Engineer: The target is a phage tail tube protein from Burkholderiaceae, possibly a single domain of it: MAALNGRVILTVGGRRIATKESSARINIGGVEREPEVADDGSVHHRAKGIPGQIDVEILVPRGLKVKDIQDIEDTTIVAQADNGNTYVYRNAFTGKASEISEGRVQATFYGYCEEL

The starting binder is a nanobody: QVQLVESGGGSVQAGGSLRLSCVASGDTLSIFALGWFRQAPGKEREGVAALLKKGGMTYYADSVKGRFTVSLDNAKNTVYLQMNSLKPEDTALYYCAATLDKIGNPLRPSEFSYWGQGTQVTVSA

A model of the two together, with the target as the first chain:
């Protein structure tokens, strides 16, 4: 897990979501997947992404419920750090989302991570 | 309710390989994550490798990355841990674990509700 200092711009399913400053931690873990053989016998490679995790404290905006975050099953998450690094999590879903206080949620997202 | 039975432990010399198996039964369709944990004498149980059934994503402790591989055979409800380049410090009782709940850390033992009996792995110098 790498801590991201400063502000992180988090986009979940195309919607910008505010985060607590310096709350994001990123893990770009796992191993590359093996090639997959399709049912028709062709060989193709799954898009190269490494299983990853992002832990972050988010501020749930008006119009969204904590349950809307908890129920994410397949989306794209983009995390843009102040240092210019951008991380994209594909096929991302919520692992755990716990309300710390009204509107503040400690969230874990899993997904295939690529650093741009 | 999930039941887990590990197998495949044993004694090997350093540099050797072992493959652990864990057969899950019961409410296996509801499993969110499967993991391998280990406990050496006098130490706390620690996460080794885990797999999230959604997406097939895998996670590893830093100490085993590149040497261990976790995999799942859904047809057999069996999770495997392939352990290569074994070291004496890998000596431990290895547990298979599962959870039906969404979790925030797949390598943390407290996130898992169902546990096997453990299988011993001993690596001699």
């Amino acid at each position: 897990m790498a801590a991201l200092n400063g502000r992180v711009i988090l986009t979940v399913g195309g919607r910008r979501i505010a985060t607590k400053e310096s709350s994001a931690r990123i893990n770009i873990g796992g191993v590359e997947r093996e090639p997959e053989v399709a049912d028709d016998g062709s060989v193709h490679h799954r898009a190269k992404g490494i299983p990853g995790q992002i832990d972050v404290e988010i501020l749930v905006p008006r119009g969204l419920k904590v349950k809307d975050i908890q129920d994410i099953e397949d989306t794209t998450i983009v995390a843009q750090a102040d240092n210019g690094n951008t991380y994209v999590y594909r096929n991302a879903f919520t692992g755990k989302a716990s309300e710390i206080s009204e509107g503040r949620v400690q969230a874990t997202f899993y997904g295939y991570c690529e650093e741009l | 309710q999930v039941q887990l039975v590990e197998s495949g432990g044993g004694s090997v010399q350093a540099g050797g390989s072992l493959r652990l198996s864990c057969v899950a039964s019961g409410d296996t369709l509801s499993i969110f994550a499967l993991g391998w944990f280990r406990q050496a004498p006098g130490k706390e149980r620690e996460g080794v490798a885990a797999l999230l059934k959604k997406g097939g994503m895998t996670y590893y402790a830093d100490s085993v990355k590149g040497r261990f591989t976790v995999s799942l055979d859904n047809a057999k409800n069996t999770v495997y841990l392939q352990m290569n380049s074994l070291k004496p410090e890998d000596t431990a009782l290895y547990y298979c674990a599962a959870t039906l709940d969404k979790i925030g850390n797949p390598l943390r033992p407290s996130e898992f509700s169902y546990w096997g009996q453990g299988t011993q792995v001993t690596v001699s110098a």

Where do they meet?

Analyst: Mostly on the target's strands, around Phe93, Tyr110, Tyr112 and Pro51. The nanobody covers this patch with Phe32 from CDR1, Leu52, Met57 and Tyr59 from CDR2, and Pro106 from CDR3. Numbering is sequential along each chain, with no antibody scheme. Every structure and binding effect here is a computed prediction, not a measurement.

Engineer: The first round changes the binder by p.Lys54Leu + p.Gly104Asn. What happens?

Analyst: Predicted affinity decreases sharply. At the start, Lys54 in CDR2 lies against target Glu73 and Phe93 and hydrogen-bonds to the Glu73 backbone, while the Gly104 backbone in CDR3 bonds to target Gln53. The variant has no reliable placement, so its contacts are unknown. Leucine cannot make lysine's side-chain bond, but either change could be responsible.

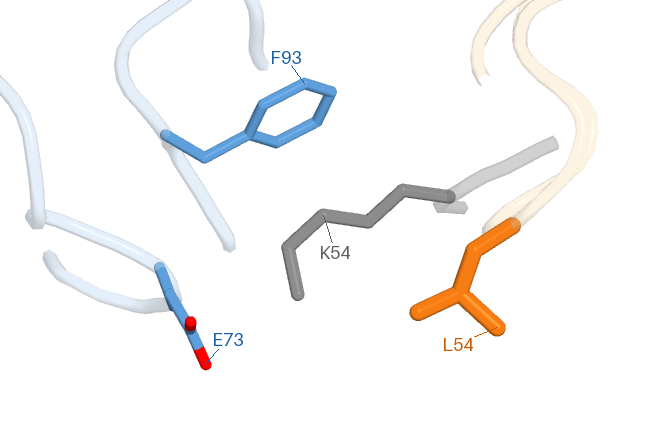
The p.Lys54Leu change is overlaid on the earlier pose, with the old side chain gray, the new one orange, and target Glu73 and Phe93 blue. Throughout, dashed lines are the polar contacts of just the one model drawn; the text follows the consensus of the predictions, so the two can differ.

Engineer: What about p.Leu52Val + p.Gly104Ala?

Analyst: It ranks far lower than the start, with no dependable pose. Binder Leu52 rests on target Phe93 and Tyr110, and the shorter valine may not reach both rings. Its effect cannot be separated from that of the methyl added at 104.

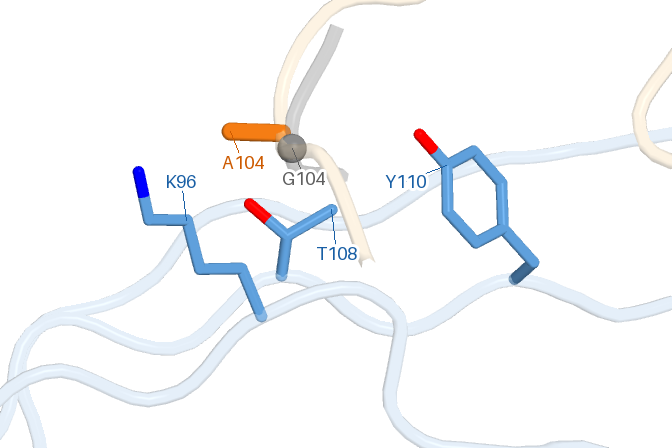
The p.Gly104Ala change is shown with target Lys96, Thr108 and Tyr110.

Engineer: And p.Tyr59Ser + p.Ile103Ser?

Analyst: This is expected to be a much weaker binder. Binder Tyr59 contacts target Pro51, Gly52 and Tyr110 and hydrogen-bonds to the Gly52 backbone, while the backbone of Ile103 in CDR3 bonds to Tyr110. The serines remove considerable nonpolar surface, which may be why no convincing complex emerges.

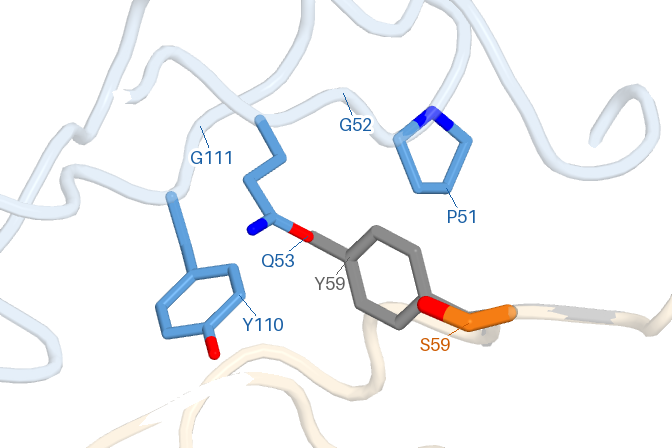
The p.Tyr59Ser change is overlaid on the earlier pose beside target Pro51, Gly52 and Tyr110.

Engineer: How does p.Lys102Glu + p.Glu111Asp fare?

Analyst: It is predicted to impair binding severely. In CDR3, Lys102 hydrogen-bonds to the backbone of target Gln70, while Glu111 only grazes target Lys96. Glutamate at 102 reverses the charge and cannot donate that bond. That makes it the likelier cause, though the changes are paired and the new pose is uncertain.

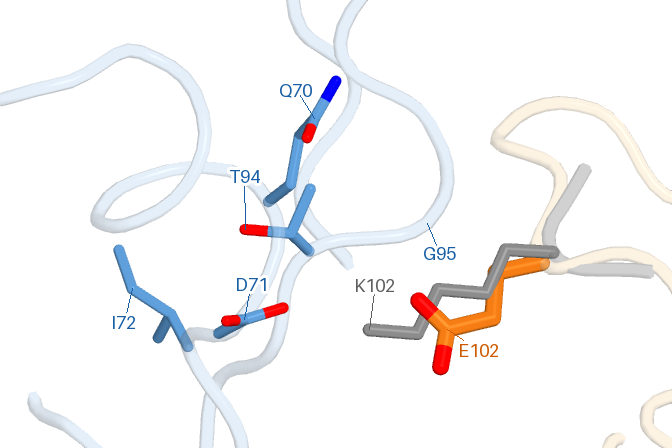
The p.Lys102Glu change is overlaid on the earlier pose near target Gln70, Asp71 and Gly95.

Engineer: What does p.Tyr59Phe do?

Analyst: Predicted affinity increases, and this becomes the running best. Losing the hydroxyl removes the bond to target Gly52, but the ring still meets Pro51, Gly52 and Tyr110 and now reaches Gly29. Binder Lys65 also gains a hydrogen bond to the backbone of target Ile28. Burying a hydroxyl means stripping away its water, and perhaps the old bond does not repay that cost.

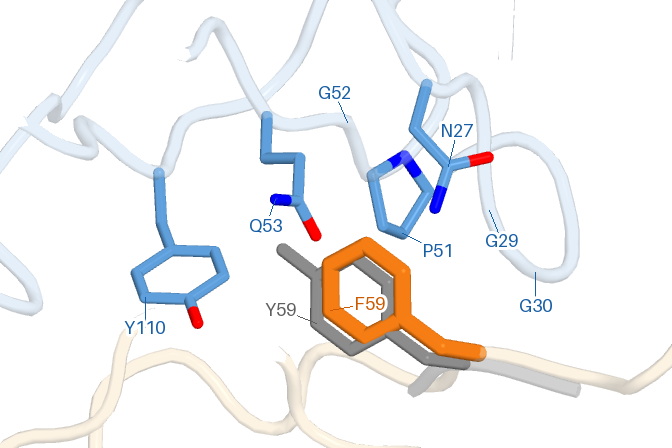
The p.Tyr59Phe change is shown with target Gly29, Pro51, Gly52 and Tyr110.

Engineer: From that design, what about p.Lys54Pro + p.Phe59Tyr?

Analyst: It ranks far lower and cannot be placed reliably. Restoring Tyr59 undoes the last gain, but the starting design forms an interface with it, which points to Pro54 for the lost pose. Proline removes the amine that bonds to target Glu73 and may distort CDR2.

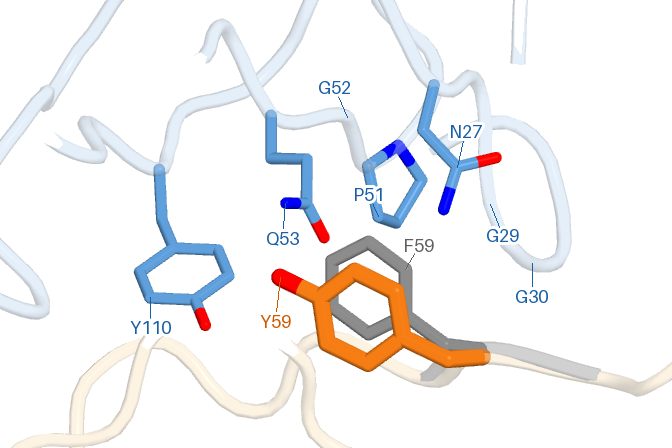
The p.Phe59Tyr change is overlaid on the earlier pose beside target Gly29, Pro51 and Tyr110.

Engineer: And p.Ile103Asn?

Analyst: Predicted affinity decreases steeply, leaving no trustworthy pose. Binder Ile103 bonds to target Tyr110 through its backbone, which asparagine also has, so that contact does not explain the result. Isoleucine's branched, nonpolar side chain may help hold CDR3 in shape, which would also fit the round containing Ser103.

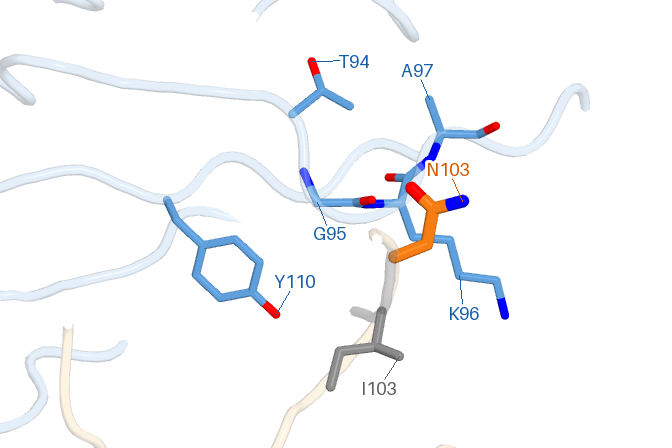
The p.Ile103Asn change is overlaid on the earlier pose near target Gly95, Lys96 and Tyr110.

Engineer: What comes of p.Phe59Leu?

Analyst: The variant is expected to be a far weaker binder, and its position on the target is unresolved. Leucine is hydrophobic too, but probably cannot match the flat ring's spread across target Gly29, Pro51, Gly52 and Tyr110.

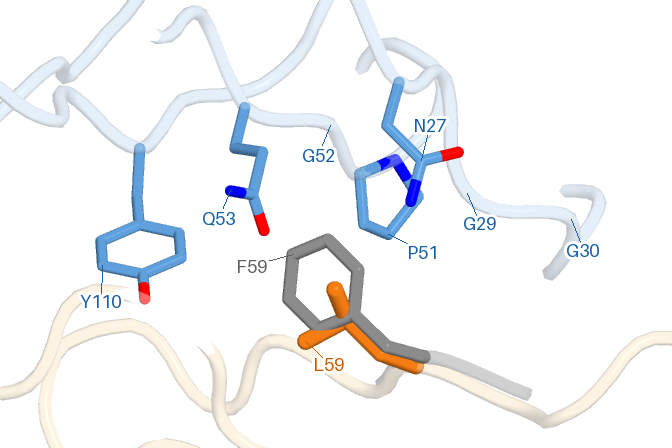
The p.Phe59Leu change is shown with target Gly29, Pro51, Gly52 and Tyr110.

Engineer: And p.Phe59Ile?

Analyst: It also ranks far below the running best, without a credible pose. Isoleucine branches closer to the backbone and likewise lacks a ring to lay against target Pro51 and Tyr110. Only tyrosine and phenylalanine have supported an interface here, suggesting that aromatic shape matters.

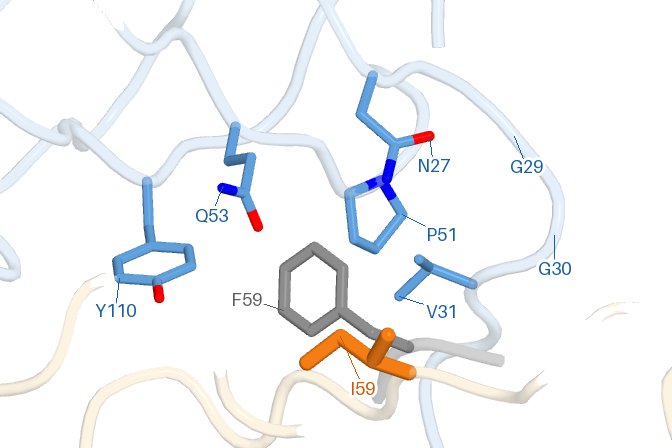
The p.Phe59Ile change is shown with target Gly29, Val31, Pro51 and Tyr110.

Engineer: How about p.Lys54Tyr?

Analyst: It is predicted to impair binding greatly, and no clear complex forms. This round isolates binder position 54. Lysine offers a flexible carbon chain to target Phe93 and a positive tip near acidic Glu73, a combination that a bulky, neutral ring apparently cannot replace.

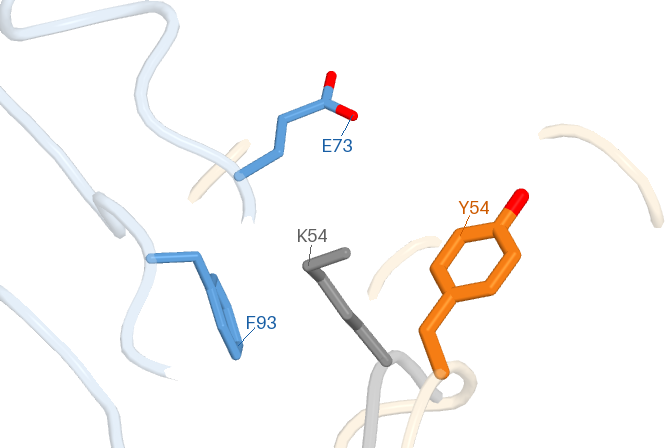
The p.Lys54Tyr change is overlaid on the earlier pose beside target Glu73 and Phe93.

Engineer: What happens with p.Pro106Asn?

Analyst: Predicted affinity decreases markedly, and the placement becomes uncertain. Binder Pro106 sits against target Tyr110. Proline pairs well with aromatic faces and stiffens loops, so the polar, more flexible asparagine may sacrifice both benefits.

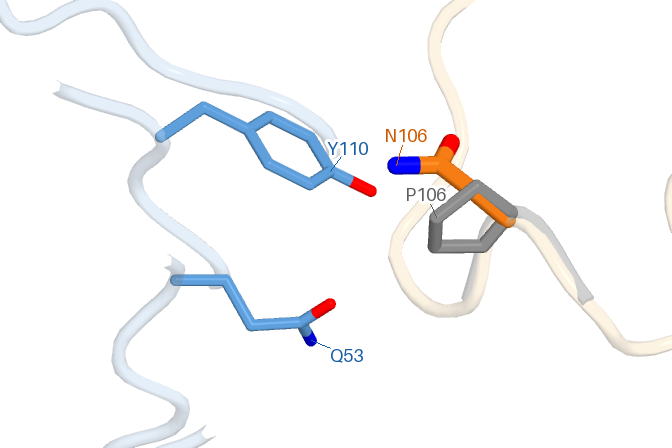
The p.Pro106Asn change is overlaid on the earlier pose near target Gln53 and Tyr110.

Engineer: And p.Leu52Asp + p.Lys54Arg?

Analyst: That pair ranks far lower, with no reliable geometry. Aspartate puts a charge where binder Leu52 meets target Phe93 and Tyr110, which is probably costly. Arginine keeps the positive charge near target Glu73, but this round cannot show whether it is tolerated alone.

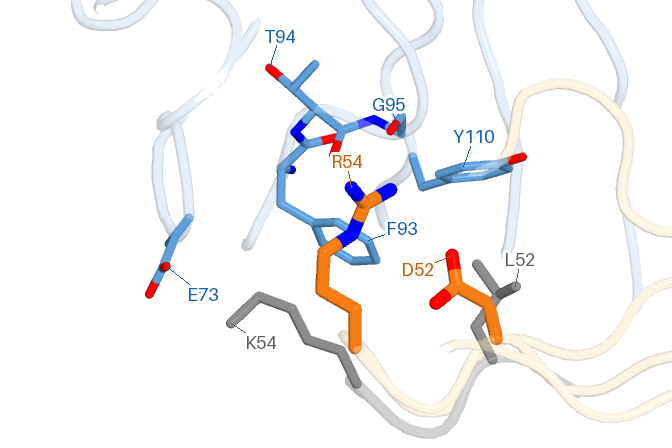
The p.Leu52Asp + p.Lys54Arg changes are overlaid on the earlier pose beside target Glu73, Phe93 and Tyr110.

Engineer: What about p.Thr58Gly + p.Asn105Phe?

Analyst: It is expected to be a much weaker binder. In the running best, Thr58 in CDR2 shares a backbone hydrogen bond with target Gly30, and Asn105 in CDR3 just brushes target Tyr110. Glycine might loosen CDR2, or phenylalanine might crowd CDR3. Without a dependable new pose, the cause stays open.

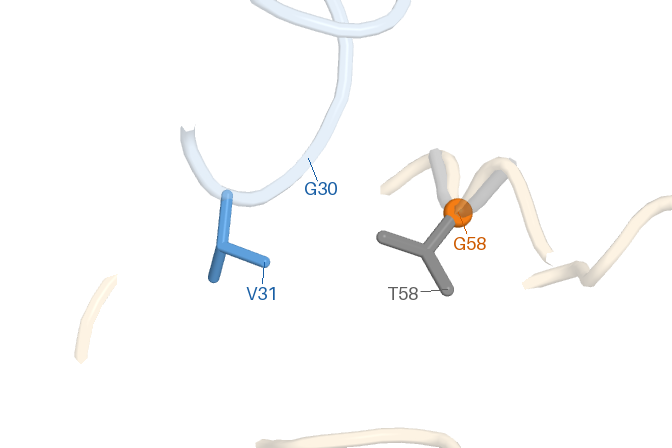
The p.Thr58Gly change is overlaid on the earlier pose near target Gly30 and Val31.

Engineer: How does p.Phe32Tyr do?

Analyst: Predicted affinity decreases sharply. Phe32 in CDR1 leans on target Phe93, and adding just a hydroxyl leaves no convincing arrangement. This aromatic patch may lack either the room or a polar partner for it.

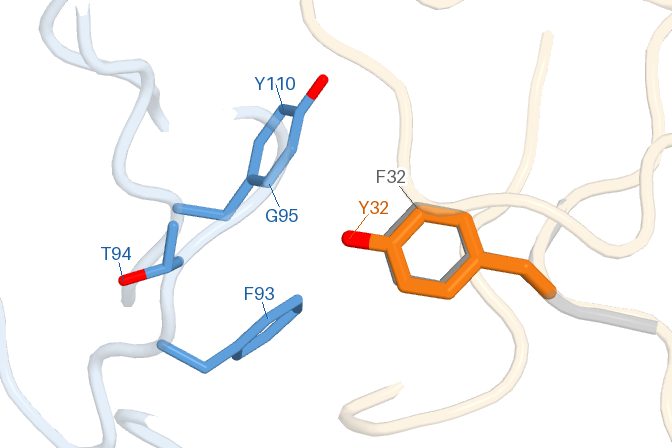
The p.Phe32Tyr change is overlaid on the earlier pose beside target Phe93, Gly95 and Tyr110.

Engineer: And p.Thr58Ala + p.Gly104Ser?

Analyst: The pair is predicted to improve binding, and both join Phe59 in the running best. Binder Ser104 keeps the backbone bond to target Gln53 and adds contact with Lys96, while binder Ile103 gains a backbone-to-backbone bond with that lysine. Binder Ala58 loses the bond to target Gly30 and only skims Pro51, and the bond from binder Lys65 to target Ile28 disappears.

A closer CDR3 fit may outweigh those losses, but neither change can take sole credit. Position 104 evidently need not be glycine, so the earlier asparagine and alanine results may reflect their accompanying changes or those particular side chains.

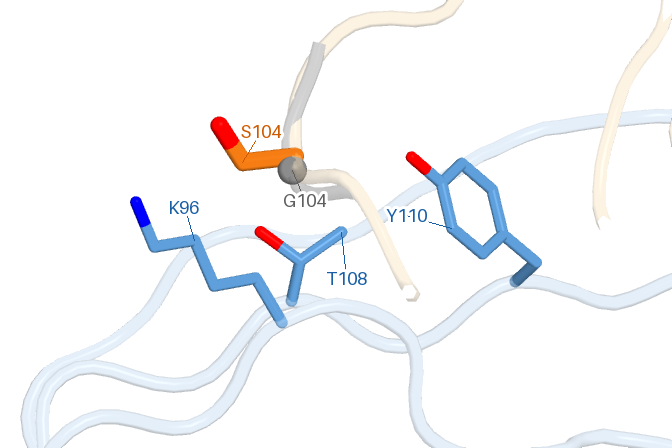
The p.Gly104Ser change is shown with target Lys96, Thr108 and Tyr110.

Engineer: What does p.Gly55Ile do?

Analyst: It ranks lower than the running best. Ile55 in CDR2 keeps glycine's backbone bond to target Tyr112 and adds contact with Phe93 and Tyr112. However, binder Lys54 loses its bond to target Glu73, binder Met57 leaves target Phe93, and binder Phe59 leaves target Pro51. The added bulk seems to displace its neighbors.

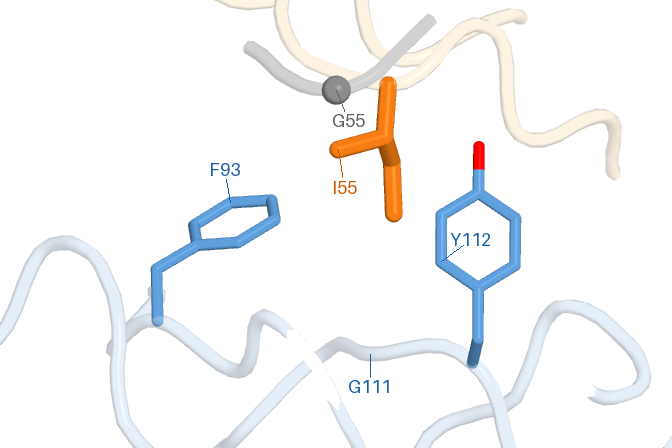
The p.Gly55Ile change is shown with target Phe93, Gly111 and Tyr112.

Engineer: And p.Met57Leu?

Analyst: This is expected to be a stronger binder and becomes the running best. Leu57 in CDR2 touches the same target residues as methionine: Pro51, Phe93, Tyr110, Gly111 and Tyr112. In the binder's framework, Tyr60 gains a backbone-to-backbone bond with target Gly29, and Lys65 now touches that glycine too. The less flexible leucine may fill the same hydrophobic space while letting the framework settle closer.

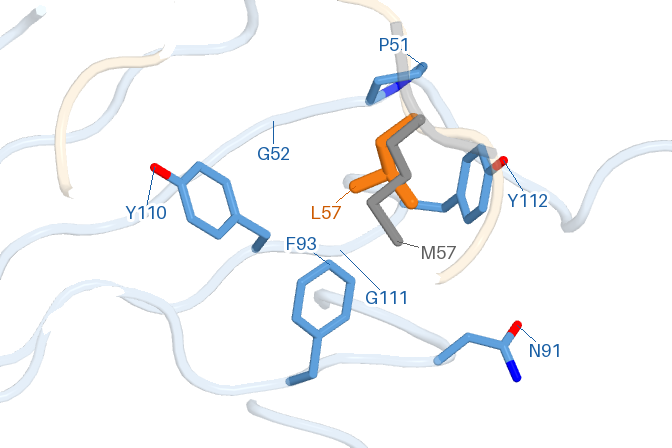
The p.Met57Leu change is shown with target Pro51, Phe93, Tyr110 and Tyr112.

Engineer: Which design is best overall?

Analyst: The one carrying p.Met57Leu + p.Thr58Ala + p.Tyr59Phe + p.Gly104Ser. It ranks far higher than the start, with moderate confidence in its predicted interface. Its sequence is: QVQLVESGGGSVQAGGSLRLSCVASGDTLSIFALGWFRQAPGKEREGVAALLKKGGLAFYADSVKGRFTVSLDNAKNTVYLQMNSLKPEDTALYYCAATLDKISNPLRPSEFSYWGQGTQVTVSA

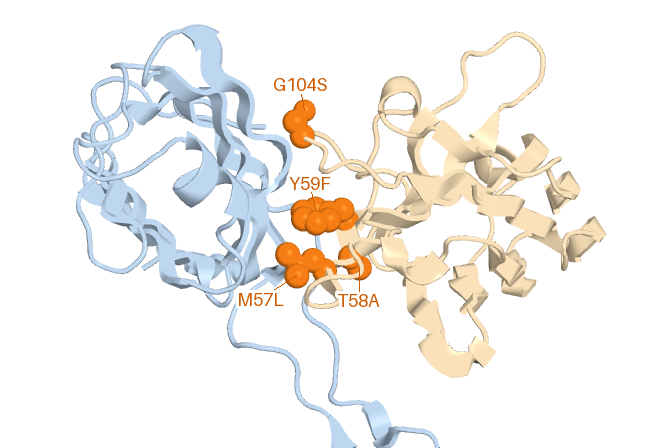
The final complex shows the target in pale blue and the binder in pale orange, with side chains that differ from the start as orange spheres.

Engineer: So what does this target want from a binder?

Analyst: The predictions favor a closely fitted nonpolar cover for target Phe93, Tyr110, Tyr112 and Pro51. On the binder, that means phenylalanine at 32 and 59, leucine at 52 and 57, and proline at 106. Around that core, they favor keeping Lys54 and Lys102 to bond with the target backbone at Glu73 and Gln70, a small Gly55, and a nonpolar Ile103. Ala58 and Ser104 are supported as a pair.

They argue against hydroxyls on the rings at 32 and 59, aliphatic replacements at 59, tyrosine at 54, bulk at 55, and asparagine at 103 or 106. Acidic residues at 52 and 102 also look unfavorable, though that evidence comes only from paired changes.